The target is Multiprotein-bridging factor 1.

Target sequence: MQKRPIQRGRPTGTTTYEAEPAIAFGAAVRDQRTSQGVAQETLAHLAGIERSHMGKIERGEHVPTLPLILKIARALKCSSAHLMALTEAKLAEPAPPKSED

Starting binder sequence: SKSKKQIVDETVALGTKLAEEKGFGVVVSPEMKAAARRETAAAYDLFVAEAGSEPSSEEEANAMIKILAEAAQFFLFFFYRHMRS

This is the structural model for those sequences.
């Protein structure tokens, strides 16, 4: 009867809502997209989803499927591994997301 | 060379290992593996469509597995965290 509750709503004890996977991924996608001058609607079209759905992904409100991750990476002309690394870097950040760095 | 099924199986196995090794407390259940298998199969088709052909050598298949496994690790991490919300 020890510690039975694990990951209820939020993962482990060092949880930050800014570091959640969906938020981190959405931020990485938005950063890459805007740095390349790509409109959100254009990225959504290339990924085969509605613009509103892409907006939710970029805000961390939806979790993308595995194929969608790959489609987004391809549309942004980067590898899924690169996009994952950017996402992991954002998850490692201890504070709210910053505009840079 | 490796078949689609072999690539999916190896991808899910490697993705599971990577997800559990990250140390964020991820525990991959059979349900998560089944979901990852379905997602990986769909991603394989996308990857082949992008490349214009299936991998033609074991070296090419293994390279694809590594790429797909990193994305599968991501999916497993998302699934695990989202399932807990």
């Amino acid at each position: 009867m020890q510690k039975r509750p694990i990951q209820r709503g939020r993962p482990t004890g060092t949880t930050t809502y800014e570091a959640e996977p969906a938020i981190a991924f959405g931020a990485a996608v938005r950063d890459q997209r805007t740095s390349q001058g790509v409109a959100q609607e254009t990225l959504a079209h290339l990924a085969g989803i509605e613009r509103s759905h892409m907006g939710k992904i970029e805000r961390g409100e939806h979790v993308p499927t595995l194929p969608l991750i790959l489609k987004i990476a391809r549309a942004l002309k980067c590898s899924s591994a690169h996009l994952m690394a950017l996402t992991e870097a954002k998850l490692a950040e201890p504070a709210p997301p910053k505009s840079e760095d | 060379s490796k078949s689609k099924k072999q690539i999916v199986d190896e991808t899910v196995a490697l993705g599971t290992k990577l997800a559990e090794e990250k140390g964020f407390g991820v525990v991959v259940s059979p349900e998560m593996k089944a979901a990852a298998r379905r997602e990986t199969a769909a991603a394989y088709d996308l990857f082949v469509a992008e490349a214009g052909s299936e991998p033609s050598s074991e070296e090419e298949a293994n390279a694809m597995i590594k790429i797909l496994a990193e994305a599968a690790q991501f999916f497993l991490f998302f699934f695990y965290r989202h399932m807990r919300s």

Every structure and binding effect described here is predicted by computation, not measured.

Trial 1 changes alanine 71 to valine in the binder's helix 3, and the model predicts essentially unaltered binding. Ala71 rests against the target's Leu66 and Leu70, while Val71 keeps Leu66 and exchanges Leu70 for Ile69. Trading one hydrophobic partner for another seems to gain little. The starting sequence remains the working design, the best so far and the basis for the next change.

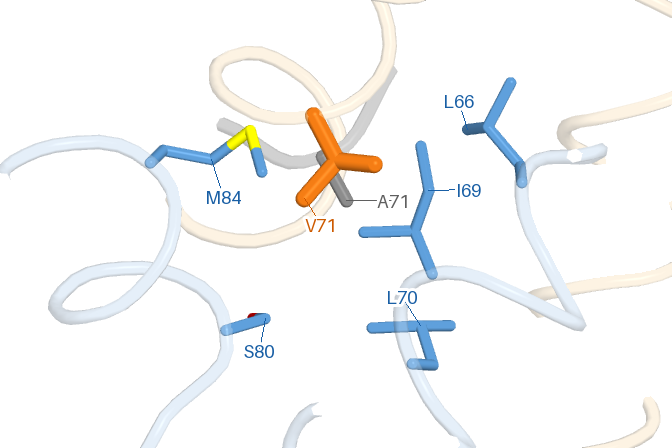
Alanine 71 to valine, with the old side chain gray, the new one orange, and target residues including Leu66, Ile69 and Leu70 blue. In every panel, a dashed line is a polar contact in that particular model; some don't hold up in repeat predictions, and the text doesn't count them.

Trial 2 changes glutamate 50 to aspartate in helix 2, and the variant is predicted to bind about as well as the working design. Both side chains lie against the target's Arg74, and the shorter aspartate also forms a salt bridge with it. Charge pairs near water often add little net stability, which may apply here. Glu50 stays.

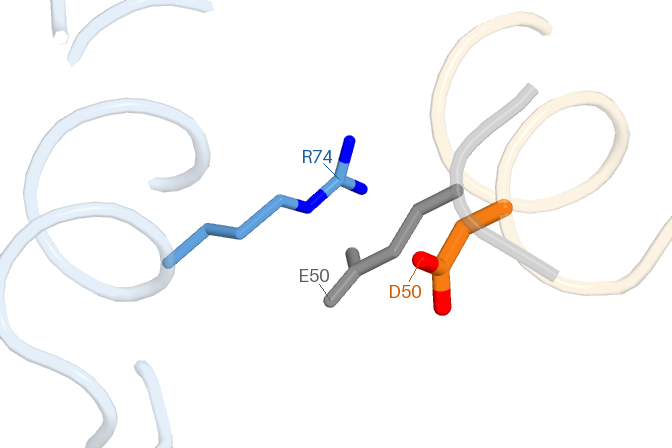
Glutamate 50 to aspartate, beside target Arg74.

In trial 3, phenylalanine 78 to tyrosine in helix 3, the computed effect is neutral. Phe78 sits among the target's Pro21, Ala22, Phe25, Val63, Pro64 and Ile69. Tyrosine, with its added hydroxyl, keeps only Pro21, Ala22 and Val63, and the binder's Phe77 loses target Leu91. The contacts do not explain why these losses are tolerated. The change is not kept.

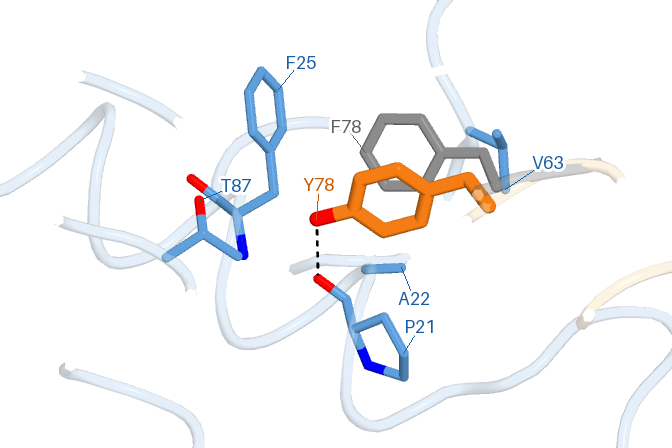
Phenylalanine 78 to tyrosine near target Pro21, Ala22, Phe25 and Val63, with the old binder laid onto the new pose.

Trial 4, glutamate 39 to phenylalanine in helix 2, is likely a large setback. Glu39 lies against the target's Thr65 and Leu66 and forms a hydrogen bond to the Leu66 backbone. Phenylalanine's side chain cannot make that bond, but the variant cannot be placed reliably on the target, so the cause is uncertain. Glu39 stays.

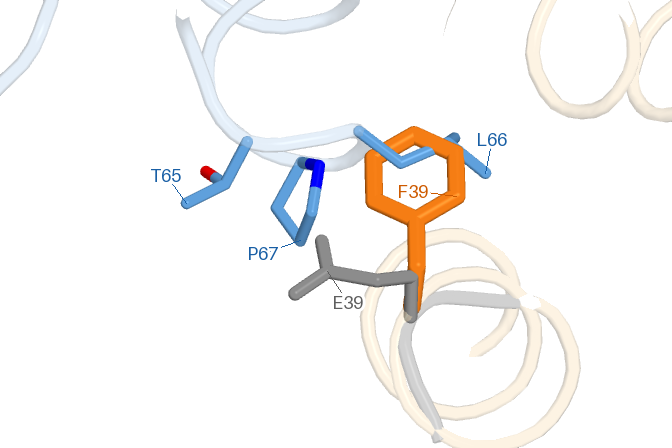
Glutamate 39 to phenylalanine, laid onto the earlier design's pose beside target Thr65, Leu66 and Pro67.

For trial 5, phenylalanine 78 to asparagine, the model predicts impaired binding. The phenyl ring occupies the nonpolar patch around the target's Pro21, Phe25 and Val63, whereas the asparagine variant has no dependable bound arrangement. A small polar amide is probably a poor match for this surface, and the change is dropped.

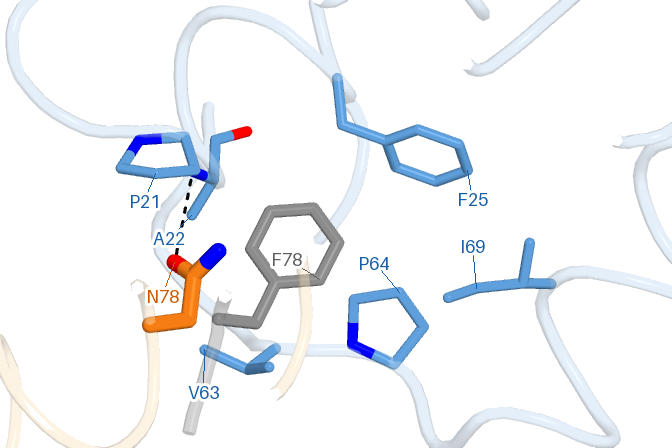
Phenylalanine 78 to asparagine, with target Pro21, Phe25, Val63 and Pro64.

Trial 6 changes phenylalanine 77 to aspartate in helix 3, giving a variant expected to bind worse than the working design. Phe77 touches the target's Pro21 and Leu91, but Asp77 finds no lasting partner. The binder shifts, and its Phe78 loses target Phe25 and Pro64. The ring at 77 may therefore help seat its neighbour, and it is retained.

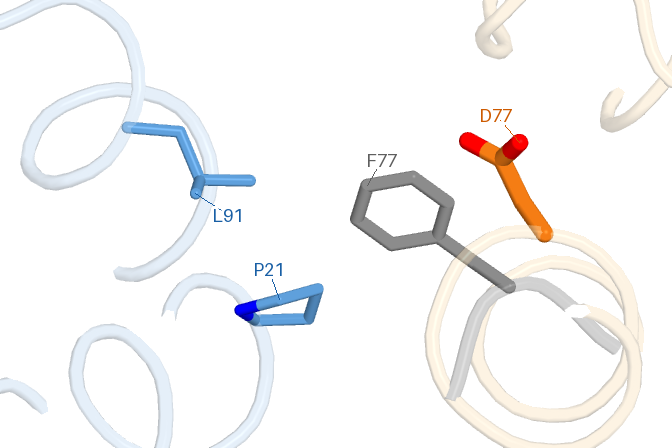
Phenylalanine 77 to aspartate, with target Pro21 and Leu91.

In trial 7, glutamine 73 to arginine in helix 3, the predicted effect is neutral. Gln73 leans on the target's Met84, while Arg73 instead forms a salt bridge with target Glu88. The binder's Phe24 also reaches target Leu91. The gains may simply offset the lost packing, and Gln73 stays.

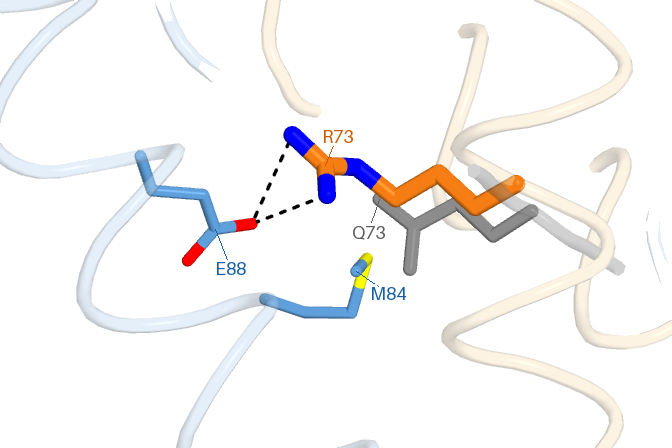
Glutamine 73 to arginine, with target Met84 and Glu88.

Trial 8, arginine 81 to phenylalanine in helix 3, is likely an improvement. Both residues contact the target's Pro21, but an aromatic face plausibly suits the proline ring better than a flexible, charged chain does. Elsewhere, the binder's loop residue Phe24 gains target Glu88 and Leu91, and binder Phe77 gains target Met84. Phe81 enters the working design.

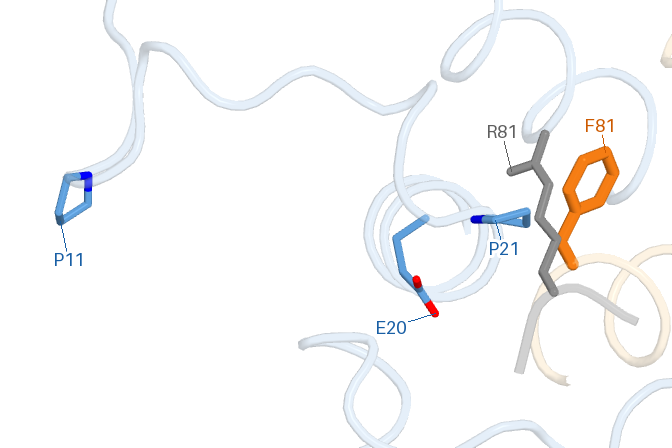
Arginine 81 to phenylalanine, with target Pro11, Glu20 and Pro21.

For trial 9, glutamate 70 to valine in helix 3, the model predicts severely impaired binding. Glu70 touches the target's Ala81, and valine adds Ser80 and Met84. Binder Gln73 also gains target Met84, while binder Phe24 loses target Glu88. These contacts do not explain so large a drop, a reminder that more contact need not mean a better design. Glu70 stays.

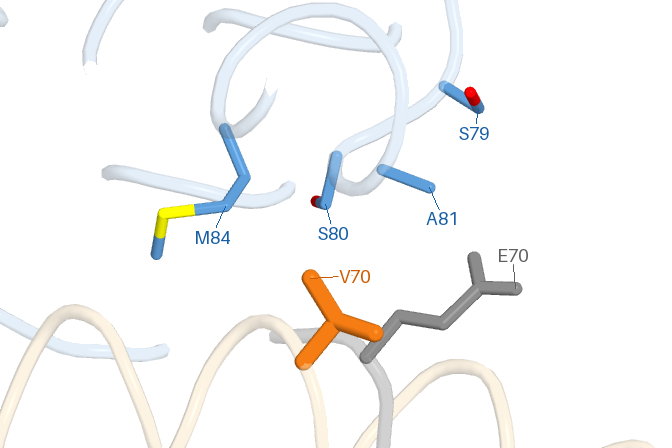
Glutamate 70 to valine, with target Ser80, Ala81 and Met84.

Trial 10 changes lysine 22 to arginine in helix 1, and the variant's predicted binding roughly matches the working design's. Either residue lies against the target's Glu88 and forms a salt bridge with it, and arginine also reaches Met84. The shared positive charge seems to make them interchangeable, so Lys22 remains.

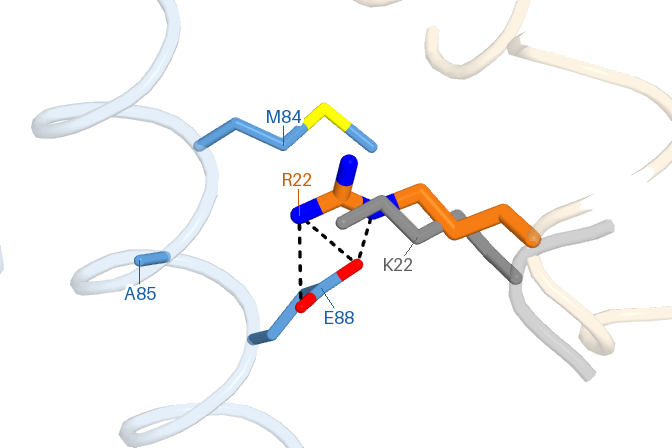
Lysine 22 to arginine, with target Met84, Ala85 and Glu88.

In trial 11, leucine 68 to tryptophan in helix 3, the computed effect is unfavorable. Leu68 only grazes the target's Leu70, whereas tryptophan presses against it. Binder Gln73 gains target Met84, but binder Phe24 and Leu46 lose target Glu88 and Lys71, respectively. The bulky indole may disturb the fit elsewhere, and it is not kept.

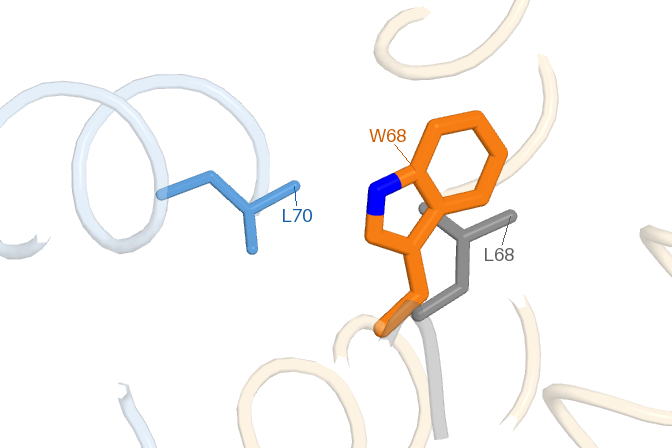
Leucine 68 to tryptophan, beside target Leu70.

Trial 12, phenylalanine 78 to leucine, is likely a large improvement. Leucine keeps the target's Pro21, Phe25 and Pro64 and gives up Ala22, Val63 and Ile69. Meanwhile, binder Lys22 and Gln73 gain target Met84, and binder Phe75 gains target Thr65. Taken with tyrosine and asparagine, this suggests a site that wants hydrophobic bulk and tolerates a ring, but lets the helix settle better with a smaller aliphatic group. Leu78 is carried forward.

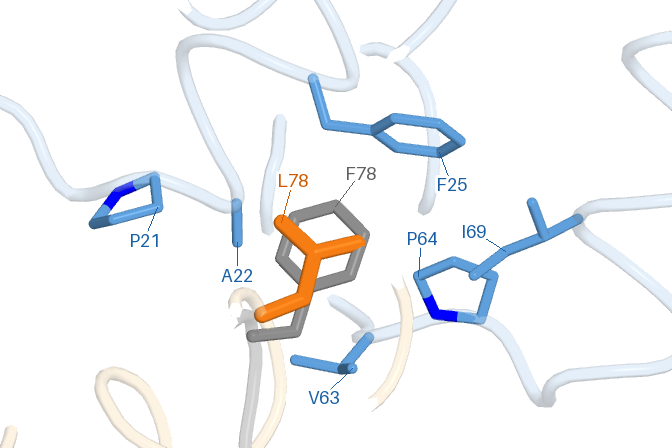
Phenylalanine 78 to leucine, with target Pro21, Phe25, Val63 and Pro64.

For trial 13, isoleucine 67 to glutamate in helix 3, the model predicts little difference in binding. Ile67 just brushes the target's Leu70. Glu67 forms a salt bridge with target Arg74, and binder Phe47 gains both of those target residues. The cost of drawing charges out of water may cancel the benefit, and Ile67 stays.

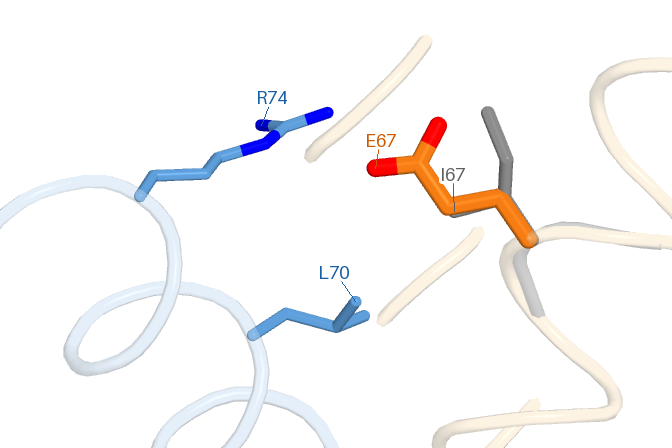
Isoleucine 67 to glutamate, with target Leu70 and Arg74.

Trial 14 changes alanine 42 to isoleucine in helix 2, giving a variant expected to bind about as well as the working design. Alanine scarcely reaches the target's Pro67, while isoleucine sits against it. There appears to be room for a larger group but little reward for filling it. Ala42 remains.

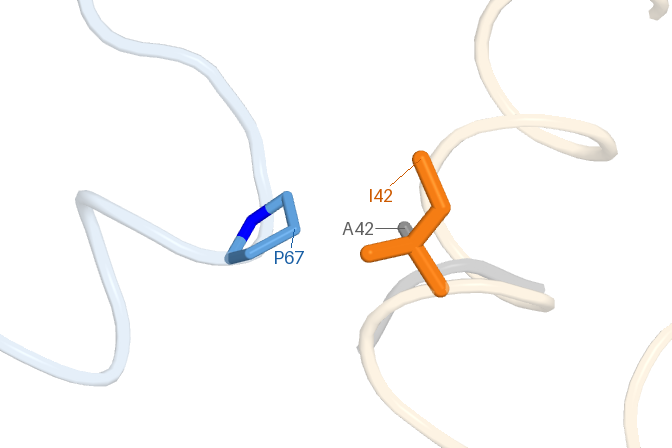
Alanine 42 to isoleucine, beside target Pro67.

In trial 15, phenylalanine 77 to isoleucine, the predicted effect is strongly unfavorable. Phe77 spans the target's Pro21, Met84 and Leu91, whereas isoleucine makes only a glancing contact with Met84. Since both aspartate and isoleucine fall short, this position probably needs the ring's reach as well as its nonpolar character. Phe77 stays.

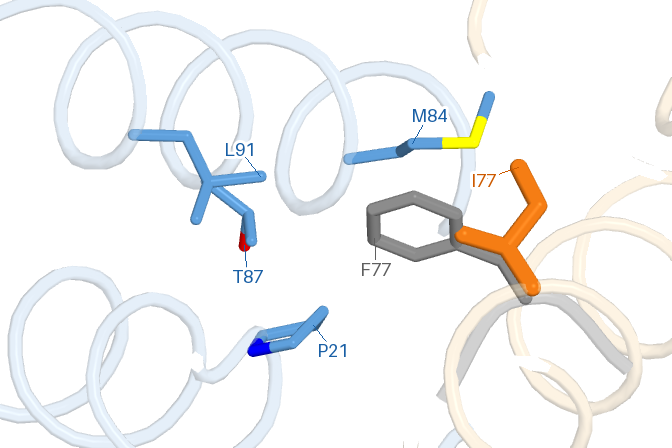
Phenylalanine 77 to isoleucine, with target Pro21, Met84 and Leu91.

Trial 16, phenylalanine 74 to valine in helix 3, is likely an improvement. Phe74 contacts the target's Phe25, Ile69, Leu83, Met84 and Thr87. Valine keeps Phe25, Ile69 and Met84 and adds Ser80, while binder Lys22 loses target Met84. A compact side chain may cover the heart of this patch with less crowding. Val74 joins the working design.

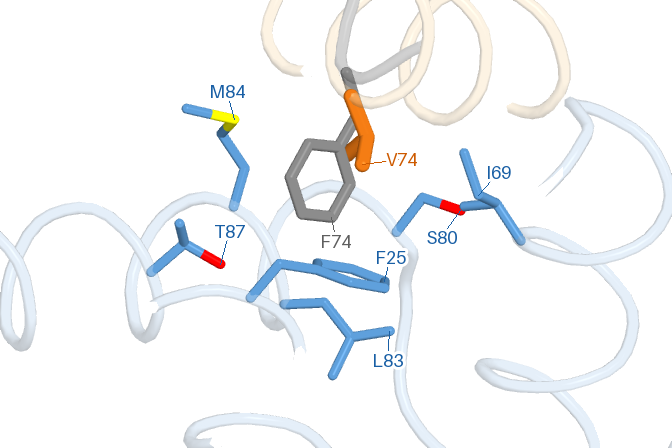
Phenylalanine 74 to valine, with target Phe25, Ile69, Ser80 and Met84.

For trial 17, phenylalanine 81 to arginine, the model predicts impaired binding. The restored arginine touches the target's Pro21, as the ring does, but binder His82 loses target Val63. This agrees with trial 8 and supports a preference for an aromatic group against this proline. Phe81 is retained.

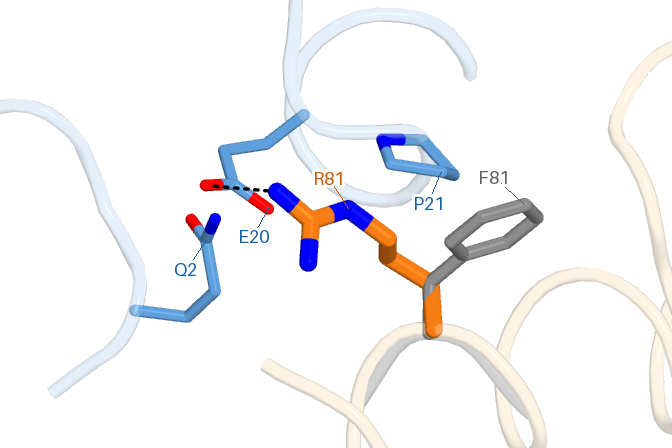
Phenylalanine 81 to arginine, with target Gln2, Glu20 and Pro21.

Trial 18 changes glutamate 39 to phenylalanine in the current working design, and the variant is predicted to bind about equally well. Both residues lie against the target's Thr65, Leu66 and Pro67. The hydrogen bond to the Leu66 backbone disappears, while binder Ala72 gains contact with that leucine. The same change is a large setback in trial 4, so the changes since made in helix 3 may together make the design less dependent on Glu39. The glutamate stays.

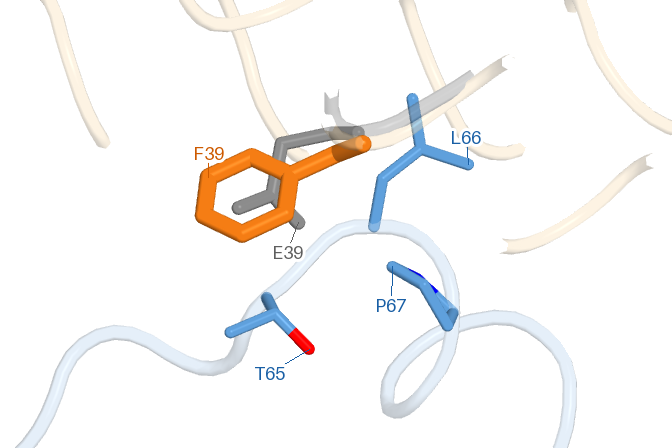
Glutamate 39 to phenylalanine, with target Thr65, Leu66 and Pro67.

The best design overall combines arginine 81 to phenylalanine, phenylalanine 78 to leucine and phenylalanine 74 to valine. It is predicted to bind far better than the start, and its interface is modelled with confidence.

Final binder sequence: SKSKKQIVDETVALGTKLAEEKGFGVVVSPEMKAAARRETAAAYDLFVAEAGSEPSSEEEANAMIKILAEAAQVFLFLFYFHMRS

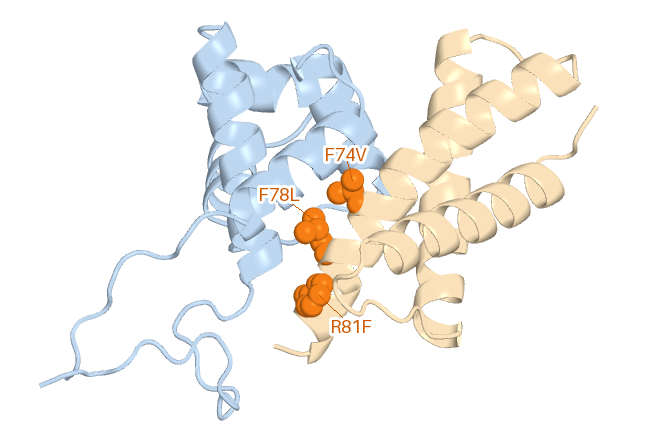
The whole final complex, with the target pale blue, the binder pale orange and the side chains that differ from the start as orange spheres.

Against this target, the predictions favor a hydrophobic face on the binder's helix 3, with each side chain sized to its site. Position 74 does better with valine than phenylalanine against the target's Phe25, Ile69, Ser80 and Met84. Position 78 does best with leucine, which in the final design meets the target's Pro21, Phe25, Val63 and Pro64. Phenylalanine is favored at 77, spanning target Pro21, Met84 and Leu91, and at 81, against target Pro21.

Around this core, binder Lys22 and Glu50 pair with target Glu88 and Arg74, and binder Glu39 bonds to the backbone of target Leu66. The predictions favor keeping glutamate at 70, for reasons the contacts leave unclear, and glutamate is the safer choice at 39, where tolerance of phenylalanine depends on the rest of the binder. Extra salt bridges and larger side chains at 42 or 71 bring no clear predicted gain. The choices to avoid are small polar or charged residues at 77 and 78, isoleucine at 77, arginine at 81, valine at 70 and a bulky tryptophan at 68.